The target is a biotin--[acetyl-CoA-carboxylase] ligase from an unclassified Cenarchaeum.

Target sequence: MIKQEQIDYLRVALQKDSNIFGSNIIFSDTVQSTQDALIKIADSASDGTIWLTRSQLSGRGRHGRVWLSPPGSLTFSVLIRPGIPAHKAGTLMMTSAVSLYSVLCRYTSAVSIKWPNDIMIDGKVAGIVIDTAISDVIQWAVIGVGVNVSIETKDMPGIDTVSNHTTDASAYEILLEFLKELNRHHMNQYRDIQRIYKEECSTIGNMVHYGDIQGLAIDIDKDGALLVQMEDNIKRVIIS

Starting minibinder sequence: DMRAEIIAAALEFLRKSGKRFTPIHYEALRYQVRRLARRLGGNLSDEEIDAIIDEALEESGIAKYAD

This is the structural model for those sequences.
């Protein structure tokens, strides 16, 4: 769990790199959802605002699914103003996944990305959700991240935790390093993100089934969509 | 011997990473090498870490830059 003194260390560490994060860190011991809480203030909150919690009561995943935040979870949302066109919104998911993947690889070599937003070891260890306010460009994005750092996985099929694969897991270090990676990509205008995501995505080369689309995952499109080879044609599955 | 133990750990990382070795994997290995060195009571410079990784890559037959 992240301690109050570690929040102060986080602020200082982020400021050393001219990182956009760190000057506005909101910590709630308990919240319904960091994602929903940050969205409510996103129009007025400063760029790089972080909402961090110890306990999330109604965590939200993609498609209305619930994200559980048991003891040993790292749960936070971050606000960015990425300055990219609306049609490139998939770049934010790919960037978040690559950033988190990069950090978790520093603890174990068994990490993989499952398209679009799942980070896997033997099971799912992390998930990402993104909400945006869009006009011609993305006005803001709120990136929600949940990481199973040291949770109990008994009776949780398909779920894994970082501490099953290392003795060195630290929620503080994972958060800090993720924010550094996210900032680095933000500052370089997300250059090469689609290429990097494609290189690291383990879904490519496997059979997949998304609604009526079933076939071989063959590529990641420039907008983050998954290209699936069906018997007669190639179909696009869109990040949603 | 600390260096030999660290090289052995690097070789295991490379074996588990499969056949591709990308810049993300390189950086991950640098973190893991540094962390192991600290656990063994030493501190390695960036140059020493890179030398260990180069030796492990050579022993594994993996090109440092895979493209």
């Amino acid at each position: 769990m992240i301690k109050q003194e570690q929040i102060d260390y986080l602020r200082v560490a982020l400021q050393k790199d001219s990182n956009i994060f760190g000057s506005n860190i909101i910590f709630s011991d308990t919240v319904q959802s960091t994602q929903d809480a940050l969205i409510k203030i996103a129009d007025s909150a400063s760029d790089g605002t972080i909402w961090l919690t110890r306990s999330q009561l109604s965590g939200r995943g993609r498609h209305g699914r619930v994200w559980l935040s048991p003891p040993g979870s790292l749960t936070f949302s971050v606000l960015i103003r990425p300055g990219i066109p609306a049609h490139k919104a998939g770049t934010l998911m790919m960037t978040s996944a690559v950033s988190l993947y990069s950090v978790l690889c520093r603890y174990t070599s068994a990490v993989s990305i499952k398209w679009p937003n799942d980070i896997m070891i033997d099971g799912k260890v992390a998930g990402i959700v993104i909400d945006t306010a869009i006009s011609d460009v993305i006005q803001w994005a709120v990136i929600g991240v949940g990481v199973n750092v040291s949770i109990e996985t008994k009776d949780m099929p398909g779920i894994d935790t970082v501490s099953n694969h290392t003795t060195d897991a630290s929620a503080y270090e994972i958060l800090l390093e993720f924010l550094k990676e996210l900032n680095r990509h933000h500052m370089n205008q997300y250059r090469d993100i689609q290429r990097i995501y494609k290189e690291e995505c383990s879904t490519i080369g496997n059979m997949v089934h998304y609604g009526d689309i079933q076939g071989l995952a063959i590529d990641i499109d420039k907008d983050g969509a998954l290209l699936v080879q069906m018997e007669d044609n190639i179909k696009r599955v869109i990040i949603s | 011997d600390m260096r030999a133990e660290i090289i052995a750990a690097a070789l295991e990382f490379l074996r588990k990473s499969g056949k591709r070795f990308t810049p993300i994997h390189y950086e991950a290995l640098r973190y893991q090498v540094r962390r192991l060195a600290r656990r063994l009571g030493g501190n390695l410079s960036d140059e020493e870490i890179d030398a260990i990784i180069d030796e492990a890559l050579e022993e594994s037959g993996i090109a440092k830059y895979a493209d």

All structures and outcomes here are computed by a structural model, and none has been verified by measurement.

The binder's I24, in helix 2, packs against target Y101, S102 and E200, while its Q32 lies against target R106 and hydrogen-bonds to the backbone of C105. What happens with I24M and Q32R?

Prediction: The mutant ranks far worse than the starting design and has no reliable pose. Methionine may fit poorly, or arginine may repel R106, but the effects cannot be separated.

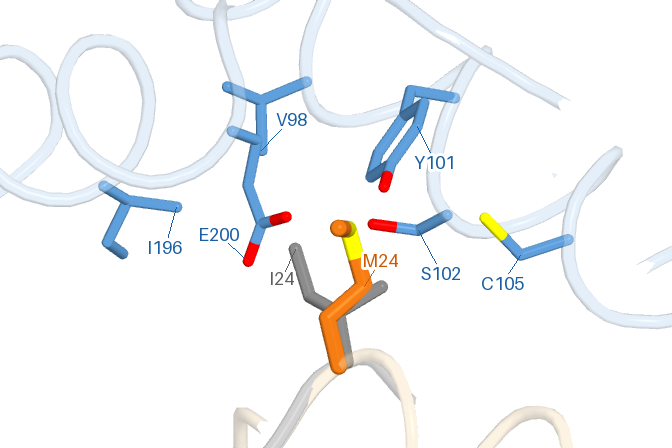
I24M overlaid on the earlier pose near target Y101, S102 and E200, with the old side chain gray, the new one orange and the target blue. These views use one predicted model apiece and draw its polar contacts as dashes; the description keeps to bonds found in a majority of the models.

Can I24Q alone preserve the packing against target Y101, S102 and E200?

Prediction: The modelled interaction gets much weaker, and the binder finds no dependable placement. This patch probably needs a nonpolar side chain, since burying an amide is costly without hydrogen-bond partners.

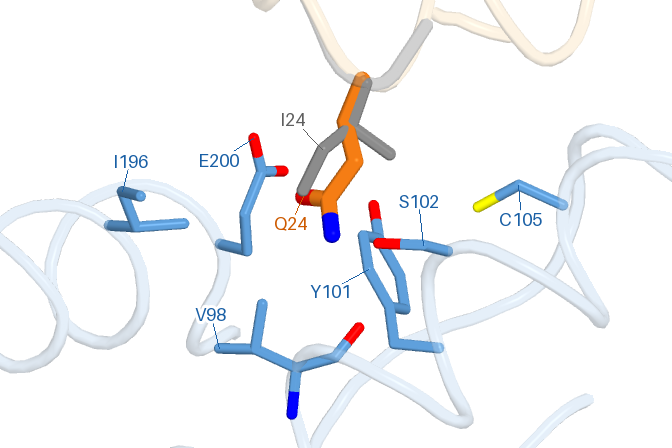
I24Q overlaid on the earlier pose near target Y101, S102 and E200.

The binder's E27, in helix 2, only grazes target R106, beside Q32's contacts with C105 and R106. How do E27L and Q32E fare?

Prediction: They are expected to reduce affinity sharply, leaving the pose uncertain. Moving the negative charge along the helix may suit R106 poorly, though either change could be responsible.

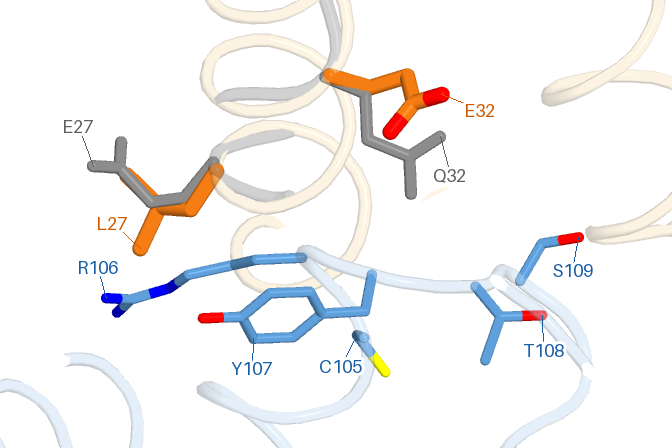
Q32E and E27L overlaid on the earlier pose near target C105 and R106.

In the binder's loop, R20 rests against target E199 and hydrogen-bonds to its backbone. What does R20E do?

Prediction: It is predicted to destabilize the complex. The binder shifts position and E20 makes no lasting contact, plausibly because E199 repels another acid.

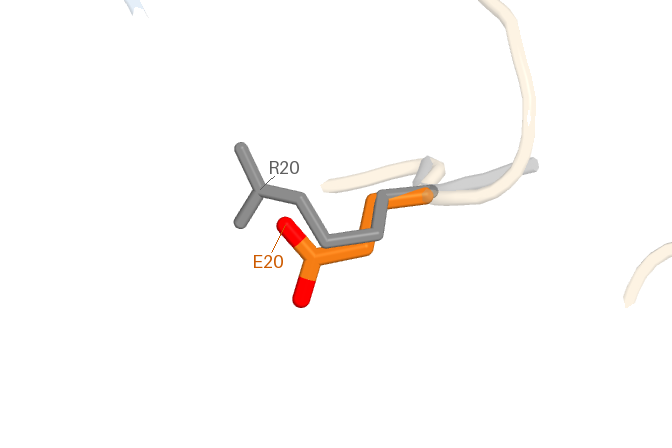
R20E with the old binder overlaid on the new pose and no target residue close enough to draw.

In helix 1, the binder's F13 packs against target S109. What if F13N accompanies I24V, which trims the side chain facing target Y101 and S102?

Prediction: This mutant ranks far worse, with no trustworthy pose. Both changes remove nonpolar surface, which may leave too little packing.

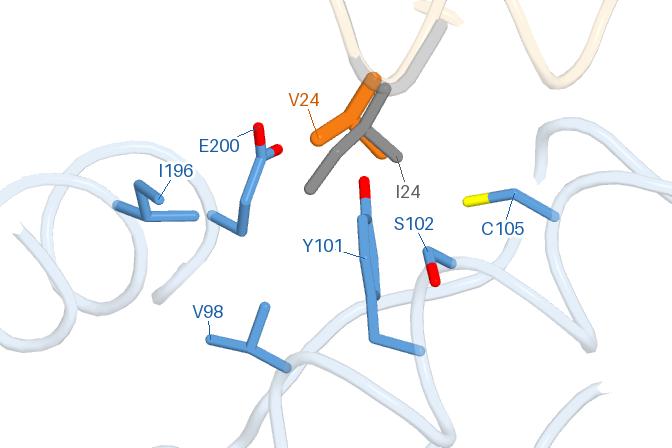
I24V near target Y101, S102 and C105.

How about I24Y, placing a ring against target Y101 and S102, with Q32N, shortening the amide that reaches target C105?

Prediction: The pair is predicted to destabilize the complex severely, and no clear pose emerges. Tyrosine may be too bulky here, although it is not tested alone.

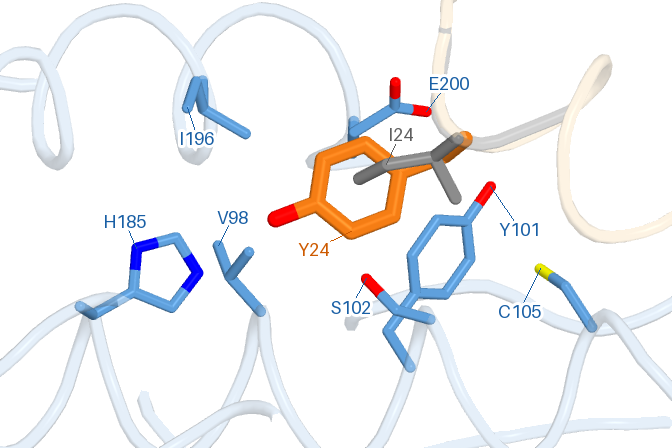
I24Y overlaid on the earlier pose near target Y101, S102 and I196.

The binder's R35, in helix 2, hydrogen-bonds to the backbone of target R106 and lies against Y107 and D168. What follows from R35L with E27M, at the edge of R106?

Prediction: The modelled interaction becomes far weaker and the placement unreliable. Leucine cannot supply arginine's hydrogen bond, and methionine removes an acid near R106, so both could contribute.

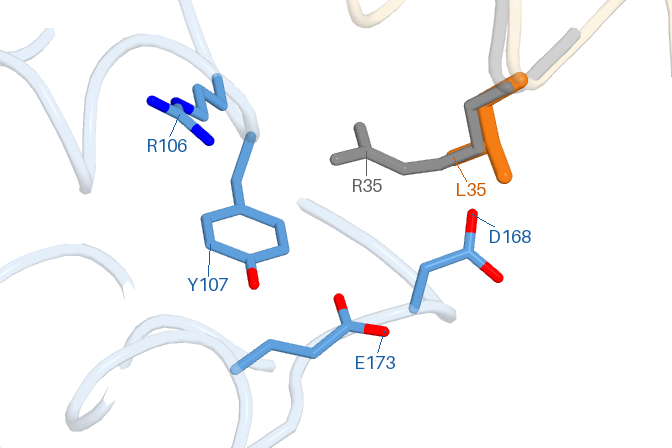
R35L near target R106, Y107 and D168.

The binder's loop residue T22 touches and hydrogen-bonds to target E200, which I24 also contacts. What is the effect of T22S and I24T?

Prediction: A large drop in affinity is expected, with no settled pose. Serine keeps a hydroxyl, but both side chains shrink and become more polar, probably eroding the packing.

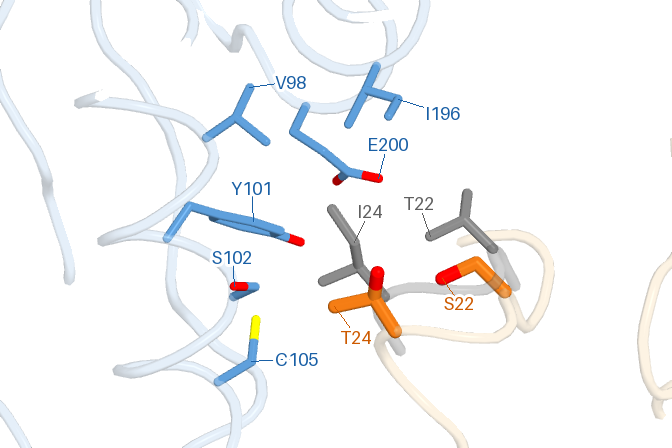
I24T and T22S near target Y101, S102 and E200.

In helix 2, the binder's A28 sits against target C105 and R106, and R39 forms a salt bridge with target D168. Where do A28E and R39K lead?

Prediction: The mutant ranks much worse and lacks a credible pose. Lysine retains the charge, so crowding by glutamate is the likelier, though unproven, cause.

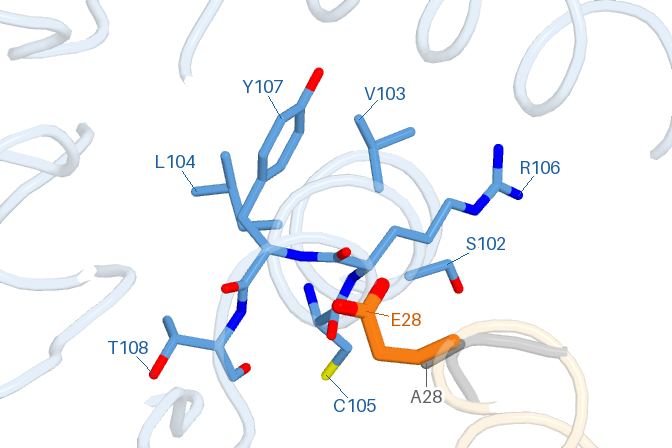
A28E overlaid on the earlier pose near target C105 and R106.

The binder's S17, in helix 1, just brushes target S109. What does S17L bring?

Prediction: It is predicted to stabilize the complex, and this mutant becomes the working design. L17 packs against S109, apparently filling space that serine left open. The binder's F13 gains a backbone hydrogen bond to S109, and its K19 gains a salt bridge with target E200 and a hydrogen bond to the V111 backbone. T22 loses its hydrogen bond to E200.

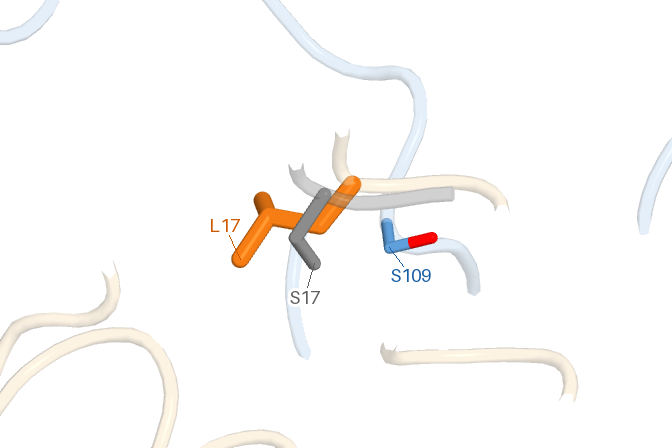
S17L beside target S109.

With L17 in place, I24 packs against target Y101 and S102, and R39 still pairs with target D168. How do I24A and R39L compare?

Prediction: The modelled interaction weakens greatly, with no convincing pose. Alanine probably leaves a gap, while leucine cannot form the salt bridge.

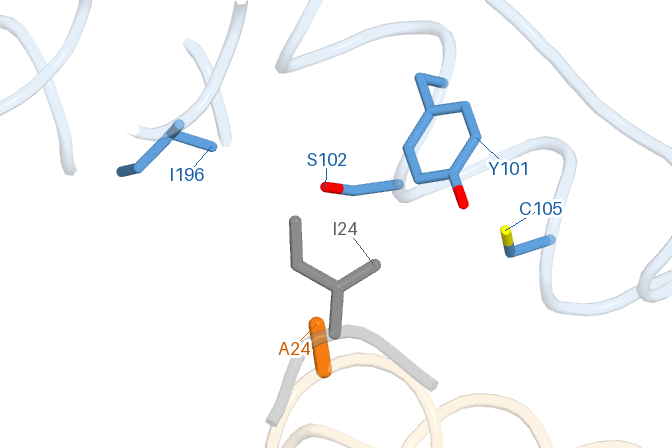
I24A near target Y101, S102 and C105.

The binder's F13 meets target S109 through packing and a backbone hydrogen bond, while E27 scarcely reaches target R106. What about F13Y with E27D?

Prediction: The pair is expected to enhance affinity, and both changes enter the working design. Y13 keeps the S109 contacts, packs against target T108 and hydrogen-bonds to the C105 backbone, presumably through its hydroxyl. D27 forms a salt bridge with R106, and I24 now reaches C105. Either change may account for the gain, which comes despite Y31 losing its packing against target E177 and Q32 losing its C105 bond and R106 packing.

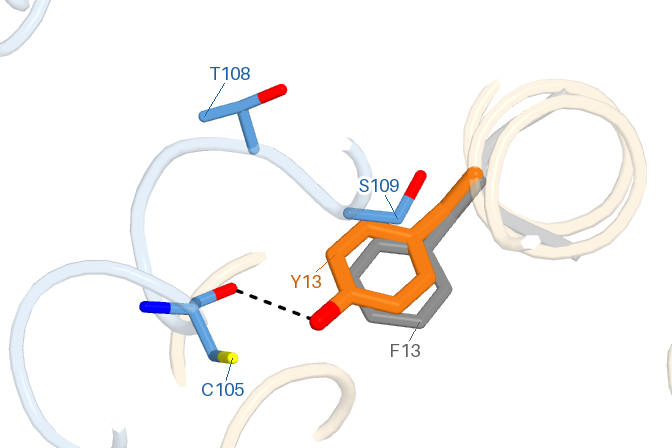
F13Y near target C105, T108 and S109.

The binder's H25, in helix 2, hydrogen-bonds to target Y101, and D27 pairs with target R106. What comes of H25F and D27E?

Prediction: This mutant ranks worse than the working design. F25 packs against target C105 but cannot make histidine's hydrogen bond, and E27 again only skims R106. The new packing seems not to repay these losses.

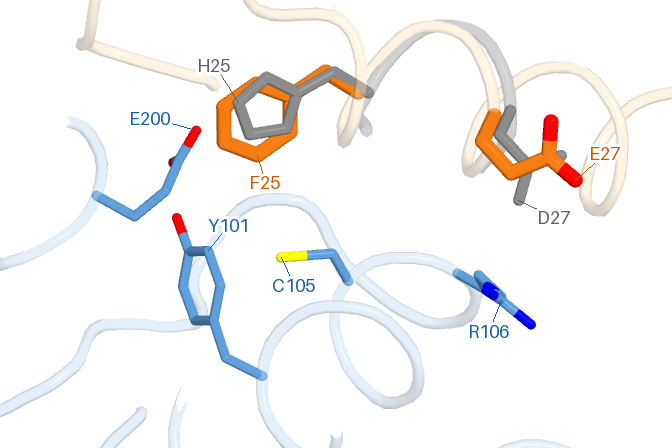
H25F and D27E near target Y101, C105 and R106.

A28 nestles against target C105 and R106, while R35 bonds to the R106 backbone, touches Y107 and now forms a salt bridge with D168. How does the binder respond to A28D and R35Y?

Prediction: Strong destabilization is predicted, and the pose becomes doubtful. Aspartate may crowd a tight spot, and tyrosine gives up the charge that complements D168.

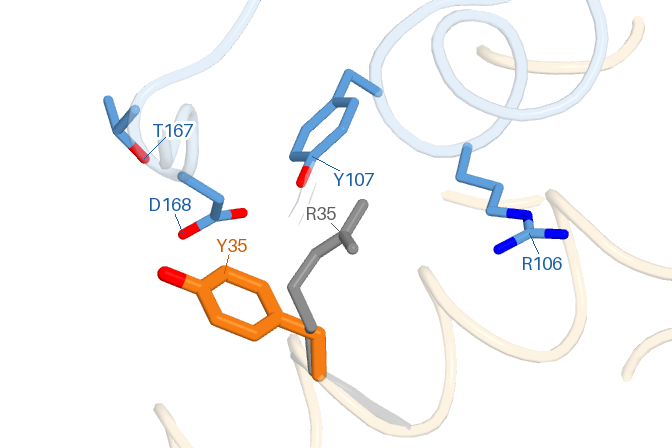
R35Y overlaid on the earlier pose near target R106, Y107 and D168.

The binder's R20 now forms a salt bridge with target E199, and Q32 hydrogen-bonds to the backbones of target R106 and Y107. What results from R20K and Q32V?

Prediction: The modelled interaction gets stronger, and the working design takes both changes. K20 keeps the salt bridge, while V32 hardly touches R106. The binder's K19 exchanges its bond to target V111 for hydrogen bonds to Y101 and the E200 backbone. That rearrangement may help, but the contacts at the changed positions do not explain the gain.

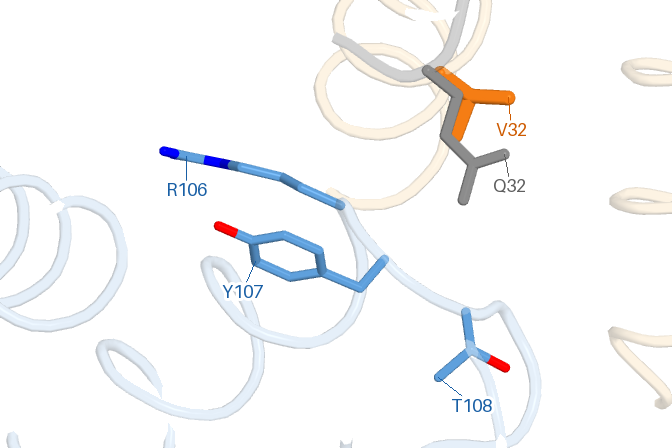
Q32V near target R106, Y107 and T108.

V32 makes only glancing contact with target R106. Does V32I make a difference?

Prediction: The mutant ranks about the same, so the working design keeps valine. I32 does pack against R106, which suggests that extra contact here adds little.

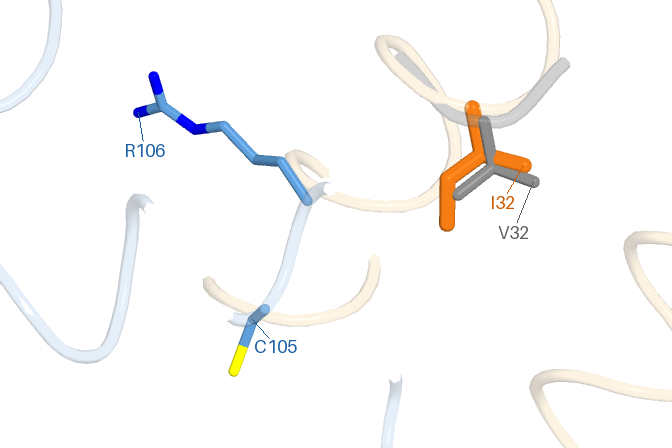
V32I near target C105 and R106.

The binder's T22 lies against target E199 and E200, again hydrogen-bonding to E200, and R39 pairs with target D168. What do T22Y and R39S do?

Prediction: They are expected to reduce affinity substantially. Y22 retains only the E199 contact, and S39 has no stable partner. The binder's I24 loses its packing against target C105 and E200, and K19 its bond to the E200 backbone. New hydrogen bonds from L17, K19 and H25 to target S109, V111 and E200, respectively, apparently fail to compensate.

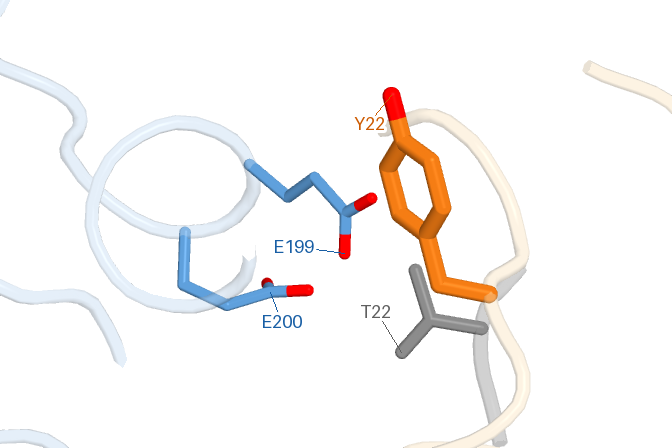
T22Y near target E199 and E200.

The best design carries F13Y, S17L, R20K, E27D and Q32V. It ranks far better than the start, and its interface is modelled with confidence.

Final sequence: DMRAEIIAAALEYLRKLGKKFTPIHYDALRYVVRRLARRLGGNLSDEEIDAIIDEALEESGIAKYAD

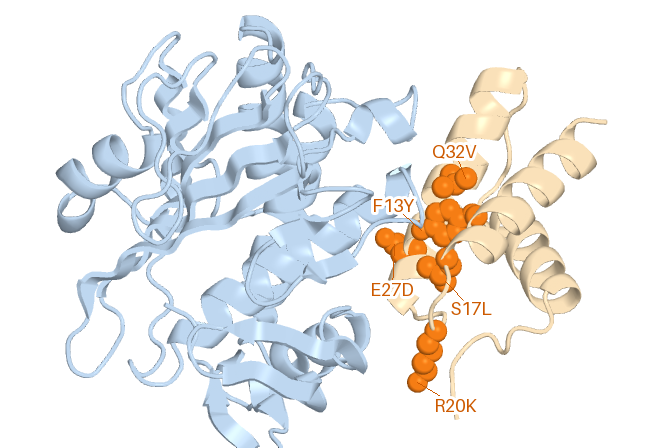
The final complex, with the target pale blue, the binder pale orange and the changed side chains as orange spheres.

The predictions favor close packing against the target helix bearing Y101, S102, C105 and R106, with isoleucine at binder position 24 and a small alanine at 28. Every mutant replacing either ranks far worse, though only I24Q is tested alone. Target S109 suits leucine at binder position 17, alongside tyrosine at 13.

Around this core, the predictions favor complementary charges: binder lysines at 19 and 20 for target E200 and E199, arginines at 35 and 39 for D168, and aspartate at 27 for R106, despite the nearby target E181. The binder's T22, H25 and Y31 supply hydrogen bonds to target E200, Y101 and R106, respectively, while position 32 accepts valine or isoleucine.

The clearest things to avoid are glutamine at binder position 24 and an acid facing target E199. Paired changes also argue, less directly, against larger acidic side chains at 28 and against removing the positive charges facing target D168.